The starting design is a 94-residue minibinder that slots a long strand between two strands of its target, a bacterial CopG family transcriptional regulator, and folds helices against the surface alongside.

Target sequence: MDVTIKVSVGFSVSENSLEDALAEYDEINVSGLLREIIDKAIACDEISCKVVEGPDSLEALDALKGGG

Starting design: SLFQEVAEEVMNEILEELLAELEEEEEEEEEGLASIRVEMTPRFSGRRLRRYAEEIERAESEEEAIRRVAELIGERKARFMVSFYRRLVRRLRQ

The binder's strand forms backbone hydrogen bonds with target residues V3 to V13 on one edge and D45 to E53 on the other, while its side chain M40 reaches toward the target's V7, V9, I38 and C49. The binder's first helix lies along the target's I5, V7, V9 and F11, and its fourth covers target residues K40 to A43.

All structures and binding outcomes here come from computational prediction, not measurement. Each round applies swaps to the parent sequence, meaning the best binder so far, and is judged against it.

Round 1 makes E16Q in the first helix and E26A in the following loop, and predicted affinity is essentially unchanged. Q16 trades packing on the target's V9 for a hydrogen bond to the backbone of G10. A26 meets the target's V13 and S14, where glutamate had no stable partner. These contacts bring no net gain, and neither swap is kept.

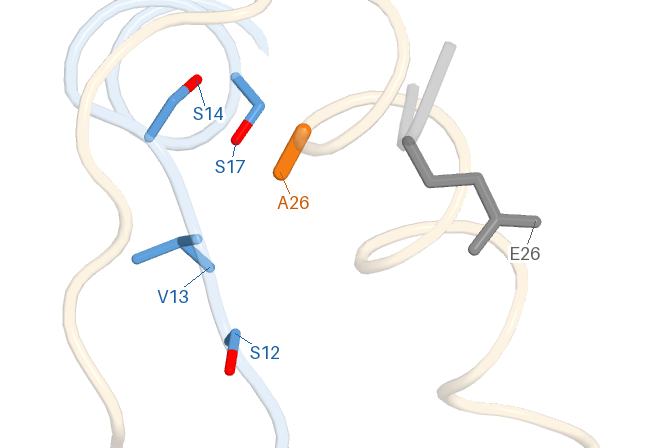
E26A near target S12, V13, S14 and S17, with the old binder overlaid on the new pose; old side chains are gray, new ones orange and target residues blue. The close-ups each come from a single predicted structure, whose polar contacts are dashed; the text follows the consensus of the predictions, so the two can differ.

Round 2 introduces M40K and R43Q on the strand, and the variant ranks far worse. No reliable bound arrangement emerges, so only the old contacts offer clues. Lysine would bring a charge into the nonpolar pocket that M40 occupied, and glutamine cannot form R43's salt bridges to the target's D2 and E46.

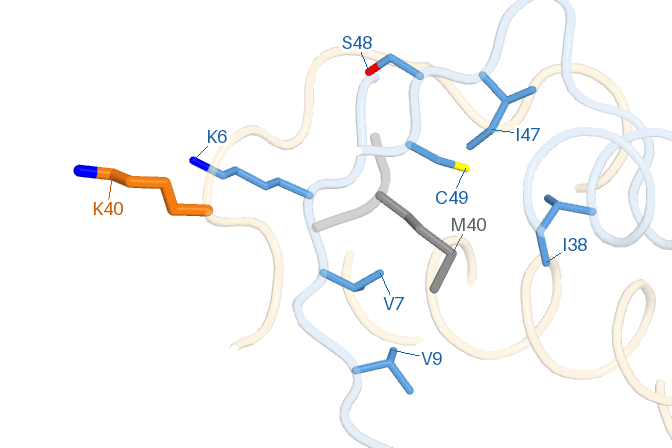
M40K overlaid on the earlier pose, among target V7, V9, I38 and C49.

With M40Q and F44M, round 3 is expected to give a much weaker binder. Again the model cannot place it confidently. Methionine replaces a ring that rested on the target's I5, I42, A43 and C44. Two polar replacements for M40 have now fared badly, which suggests that the pocket needs a hydrophobic occupant, although neither was tested alone.

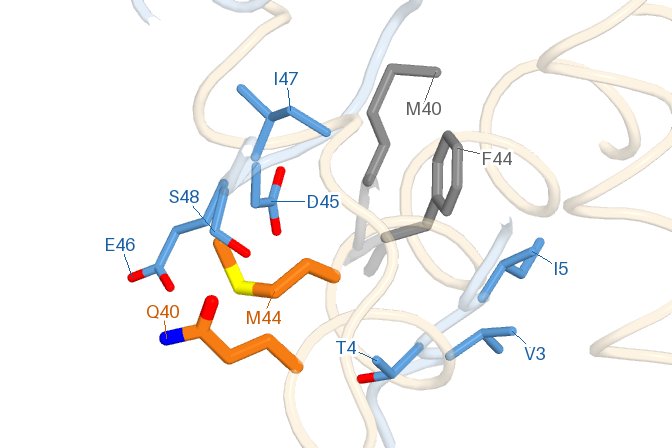
F44M and M40Q overlaid on the earlier pose, with target V3, I5, D45 and I47.

Round 4 combines L19N and L49R, and predicted binding is much weaker. In the first helix, L19 packed against the target's V9, F11 and L34; asparagine retains only F11 and adds a hydrogen bond to the G10 backbone. In the second helix, R49 merely grazes the target's V3, on which leucine rested. Polar groups probably make poor substitutes on these greasy surfaces.

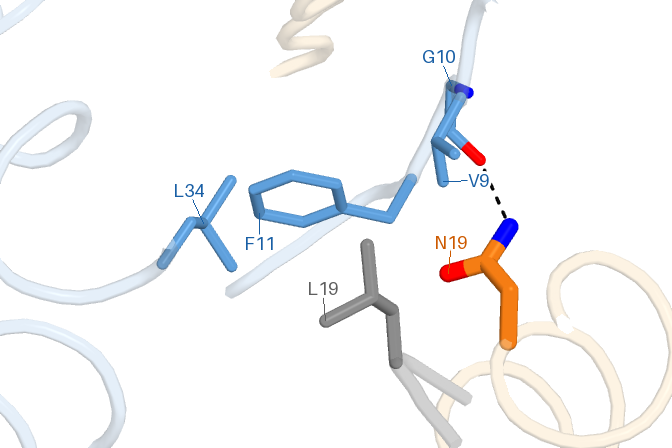
L19N beside target V9, G10, F11 and L34.

Round 5 brings M40F and F80Y, which together outperform the parent sequence in silico. F40 keeps its backbone bond to the target's V7, and its side chain gives up V7 but adds L34 and I47 to V9, I38 and C49. A broad, rigid ring plausibly fills this pocket better than methionine. In the fourth helix, Y80 covers the target's A41 as well as I42. Either swap may contribute, and both enter the new parent sequence.

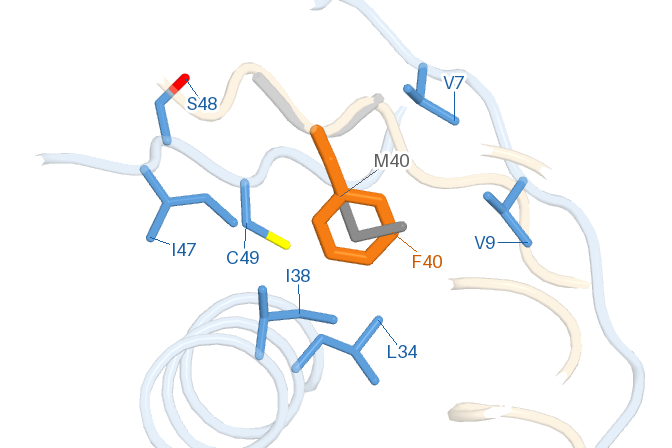
M40F among target V7, V9, L34, I38, I47 and C49.

In round 6, L19I and K77Y make predicted affinity decrease sharply. I19 touches the same target residues as leucine, V9 and F11, though its branched shape is less suited to a helix. Y77, in the fourth helix, turns to the target's Y25 and I37, abandoning lysine's packing on I42 and A43 and its hydrogen bond to the D39 backbone. The first helix also loses two hydrogen bonds to the target, so the new contacts may come at the cost of the overall fit.

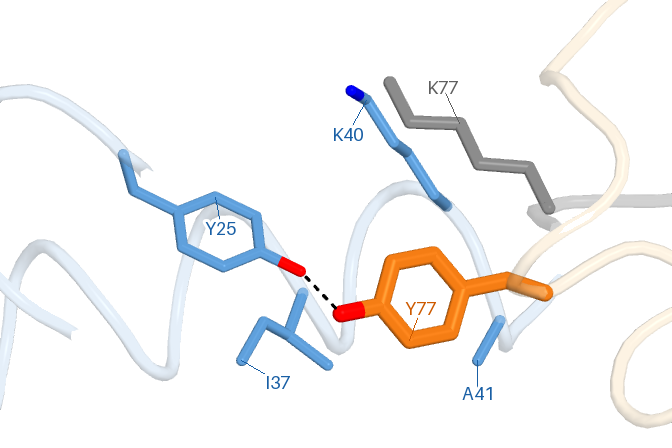
K77Y near target Y25, I37, K40 and A41, with the old binder overlaid on the new pose.

Round 7 pairs M11F with K77R and ranks worse. R77 preserves most of lysine's contacts and adds a salt bridge to the target's D39. F11 in the binder shifts from the target's I5 toward I42 while keeping V7, and its neighbor N12 loses its hold on the target's V7 and S8. The rigid ring may disturb how the first helix lies.

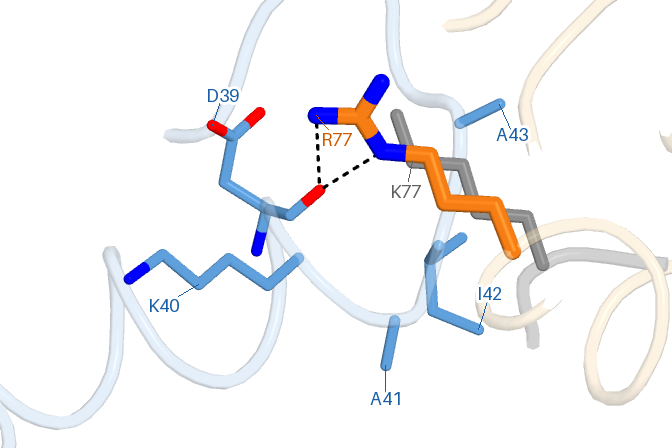
K77R beside target D39, K40, A41, I42 and A43.

Round 8, with P42W, R43Y and I73Y, underperforms badly in silico. On the strand, W42 adds the target's V7 and I38 to proline's contacts, while Y43 replaces two salt bridges with a hydrogen bond to the target's D2. Y73, in the third helix, still touches the target's A43. Several first-helix contacts disappear, perhaps because tryptophan crowds the space, but the three effects cannot be separated.

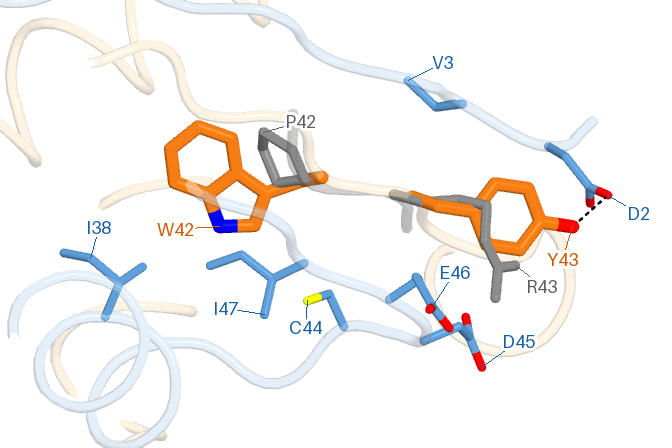
P42W and R43Y with target D2, I38, C44, E46 and I47.

After M11H and R37Y in round 9, predicted binding is far weaker. H11 keeps methionine's contacts and adds the target's I42, but sets a polar ring among nonpolar side chains. Y37 maintains the strand's backbone pairing while losing arginine's hydrogen bond to the target's S8 and its packing on V9 and V52. Either change could be costly.

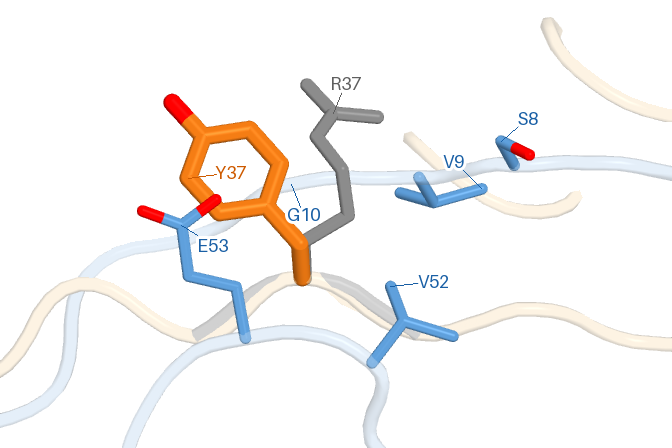
R37Y beside target S8, V9, G10, V52 and E53.

Round 10 makes L18V and K77R, and the ranking holds about level. The shorter V18 loses the target's I37 but still reaches I38 and A41, and R77 again forms a salt bridge with the target's D39. Arginine therefore seems tolerated here, which makes M11F the likelier source of the decline in round 7. The parent sequence stays as it is.

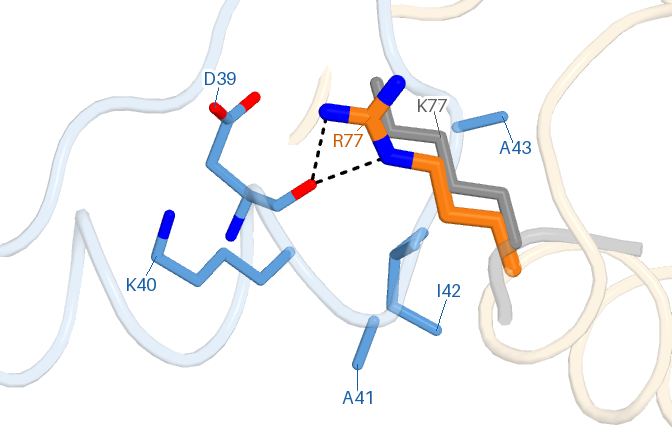
K77R with target D39 and the stretch from K40 to A43.

N12Q and E26A, in round 11, leave predicted affinity about where it was. Glutamine does what asparagine did, packing on the target's V7 and bonding to the S8 backbone, so an amide of either length appears to serve. A26 again touches the target's V13 without evident benefit. Neither is retained.

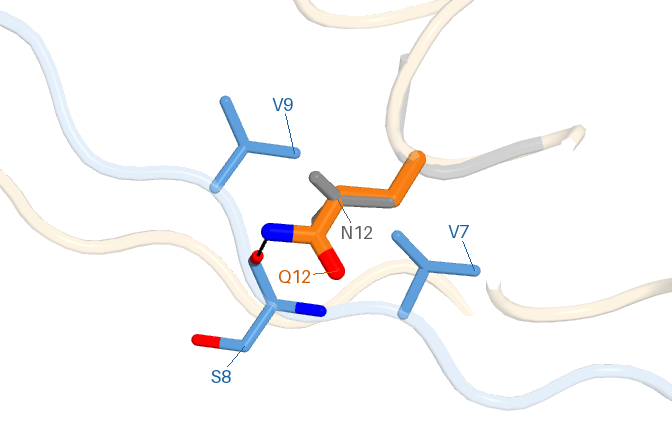
N12Q beside target V7, S8 and V9.

Round 12 applies E26R, F40Y and Y80F, yielding what is expected to be a far weaker binder. R26 finds no lasting partner, and F80 touches the same target residues as tyrosine. Y40 bonds to the backbone of the target's L34 but loses V9. Burying a hydroxyl in this hydrophobic pocket may cost more than the bond returns, although undoing F80Y could also matter.

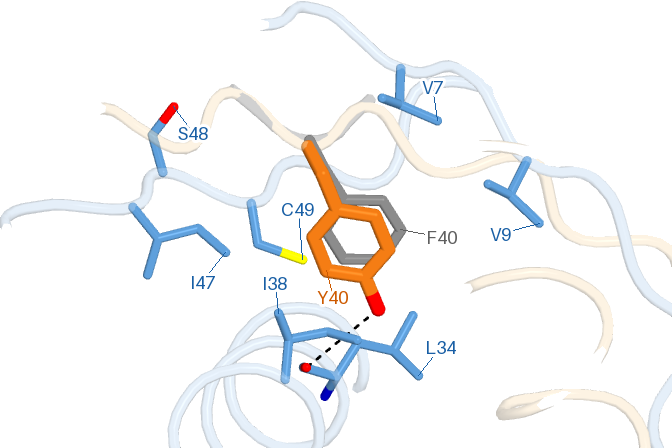
F40Y among target V7, V9, L34, I38, I47 and C49.

Round 13 carries E39Y and M81L and performs on a par with the parent sequence in silico. Y39 keeps its backbone bond to the target's K50 as its side chain moves from V52 to K6. In the fourth helix, L81 lets go of the target's A43. Neither original side chain looks essential, but the swaps are not adopted.

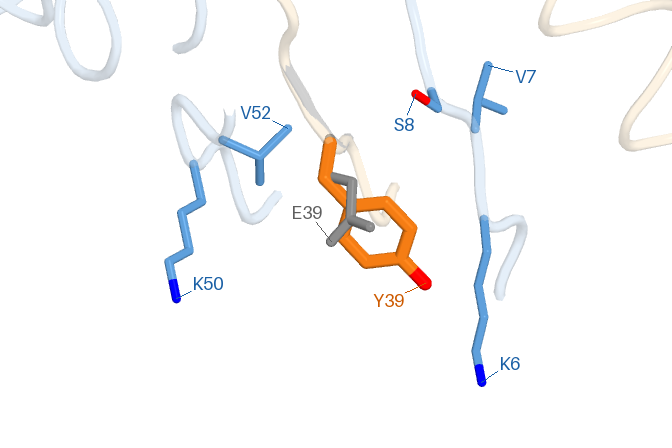
E39Y near target K6, K50 and V52.

Predicted affinity decreases in round 14, with L22A and R43K. At the end of the first helix, alanine is too short to reach the target's F11 as leucine did. K43 keeps the salt bridge to the target's D2 but loses the one to E46. The loss of nonpolar cover on the target's phenylalanine is a plausible cause, though this pair cannot establish it.

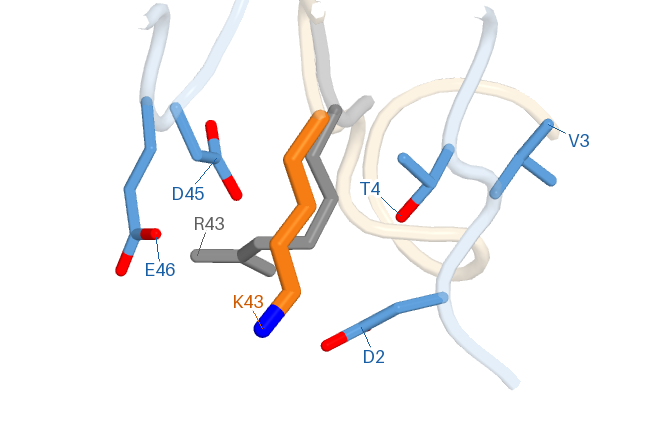
R43K beside target D2, D45 and E46.

Round 15 combines N12H, E26D and E39K, and it ranks much worse. The model finds no trustworthy pose, leaving no new contacts to read. Histidine might disrupt N12's bond to the target's S8 backbone, and K39 would put a positive charge near the target's K6 and K50, but both explanations are conjecture.

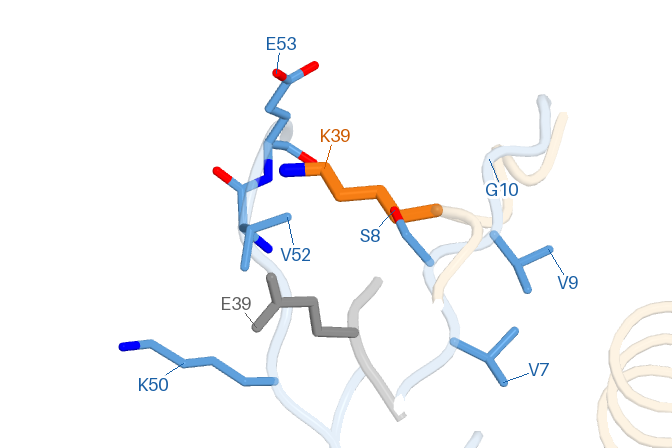
E39K overlaid on the earlier pose, near target S8, K50, V52 and E53.

With E26M, R43Y and F44Y in round 16, predicted binding is about equally strong. M26 reaches the target's F11 and S17, while Y44 keeps most of phenylalanine's contacts but loses the target's I42. Y43 again gives up both salt bridges and hydrogen-bonds to the target's D2. Unless the other swaps compensate, those bridges are dispensable, which points toward P42W or I73Y in round 8 and L22A in round 14. The parent sequence is unchanged.

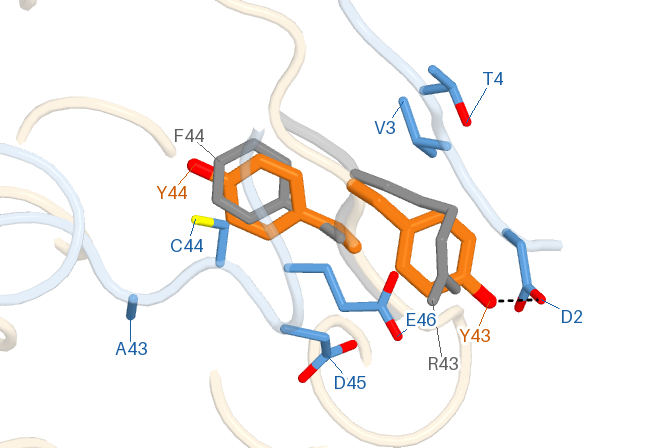
R43Y and F44Y with target D2, V3, A43, C44 and E46.

Round 17 makes E25Q, R37K and Y80F, and underperforms by a wide margin in silico. Loop residue 25 only brushes the target's S17 in either form. K37 gains a salt bridge to the target's E53 but, like Y37 earlier, loses S8 and V9. F80 shifts from the target's A41 to A43. Arginine's reach across the sheet may matter more than charge alone, although Y80F has also now appeared in two steep declines.

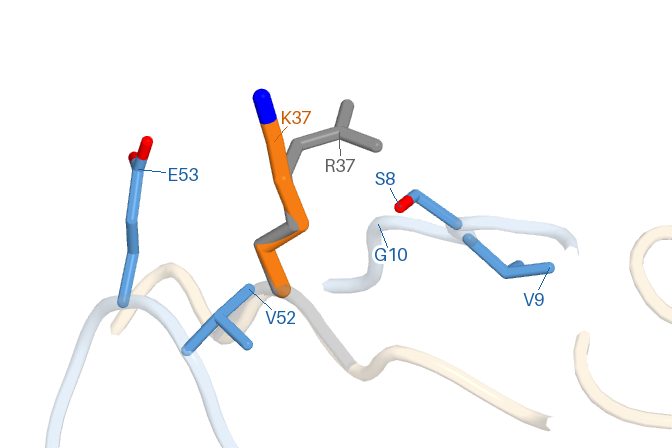
R37K beside target S8, V9, V52 and E53.

For S45A, L49V and F84Y in round 18, predicted affinity decreases steeply. A45, at the strand's end, makes a backbone bond to the target's D45, and Y84, in the fourth helix, scarcely reaches the target's I5. V49 loses leucine's packing on the target's V3, echoing round 4. These modest contact changes do not readily account for so large a drop.

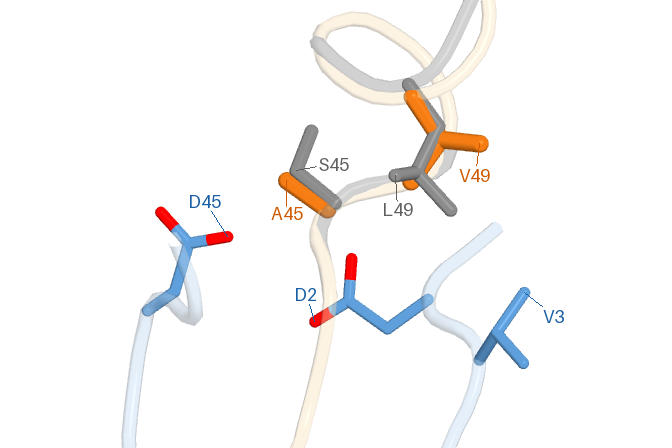
S45A and L49V near target D2, V3 and D45.

Round 19 introduces E16Q, V38A and P42F, and the result is expected to be a stronger binder. F42 keeps its backbone bond to the target's I5, while its ring leaves I5 for I38 and I42 and still touches C44 and I47. Phenylalanine may fill this space without the crowding suspected for tryptophan. A38 keeps the strand pairing but gives up the target's L34 and V51, possibly easing the fit around the binder's F40. Q16 packs on the target's V9 and bonds to the G10 backbone, a bond that brought no evident gain in round 1. No swap can be credited alone, and all three are kept.

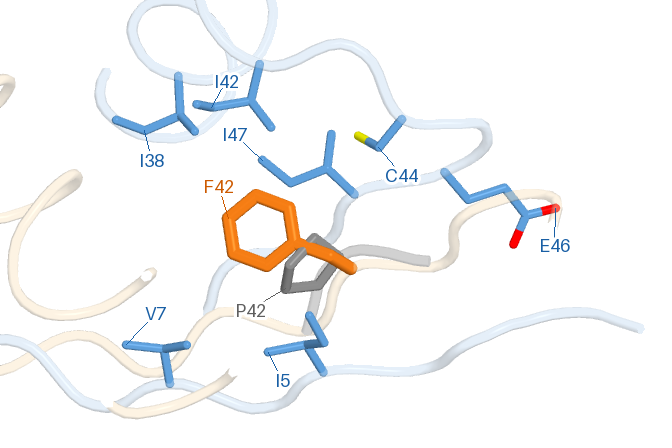
P42F among target I5, I38, I42, C44 and I47.

The best design overall is that of round 19, carrying E16Q, V38A, M40F, P42F and F80Y. It ranks far better than the start, and its interface is predicted with confidence.

Final design: SLFQEVAEEVMNEILQELLAELEEEEEEEEEGLASIRAEFTFRFSGRRLRRYAEEIERAESEEEAIRRVAELIGERKARYMVSFYRRLVRRLRQ

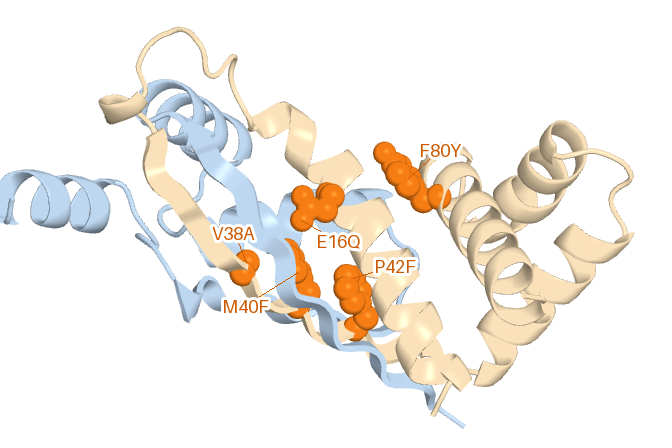
The final complex, with the target pale blue, the binder pale orange and side chains that differ from the start as orange spheres.

For this target, the predictions favor a binder strand paired along both edges, with phenylalanines at 40 and 42 facing the hydrophobic surface formed by the target's V9, L34, I38, I42 and I47, and an aromatic ring at 44. They favor keeping R37 to span the target's S8 and V52. Around the strand, they favor the binder's flexible M11, an amide at 12, leucines at 19, 22 and 49, lysine or arginine at 77, and Y80 over the target's A41 and I42.

Since every swap came with others, the warnings are also inferences: avoid polar groups at binder position 40, rings at 11, tryptophan at 42, and shorter or polar replacements for those three leucines. Added contacts at loop position 26 and extra salt bridges bring no clear predicted gain, so the better guide appears to be a close nonpolar fit that leaves the strand pairing and first helix in place.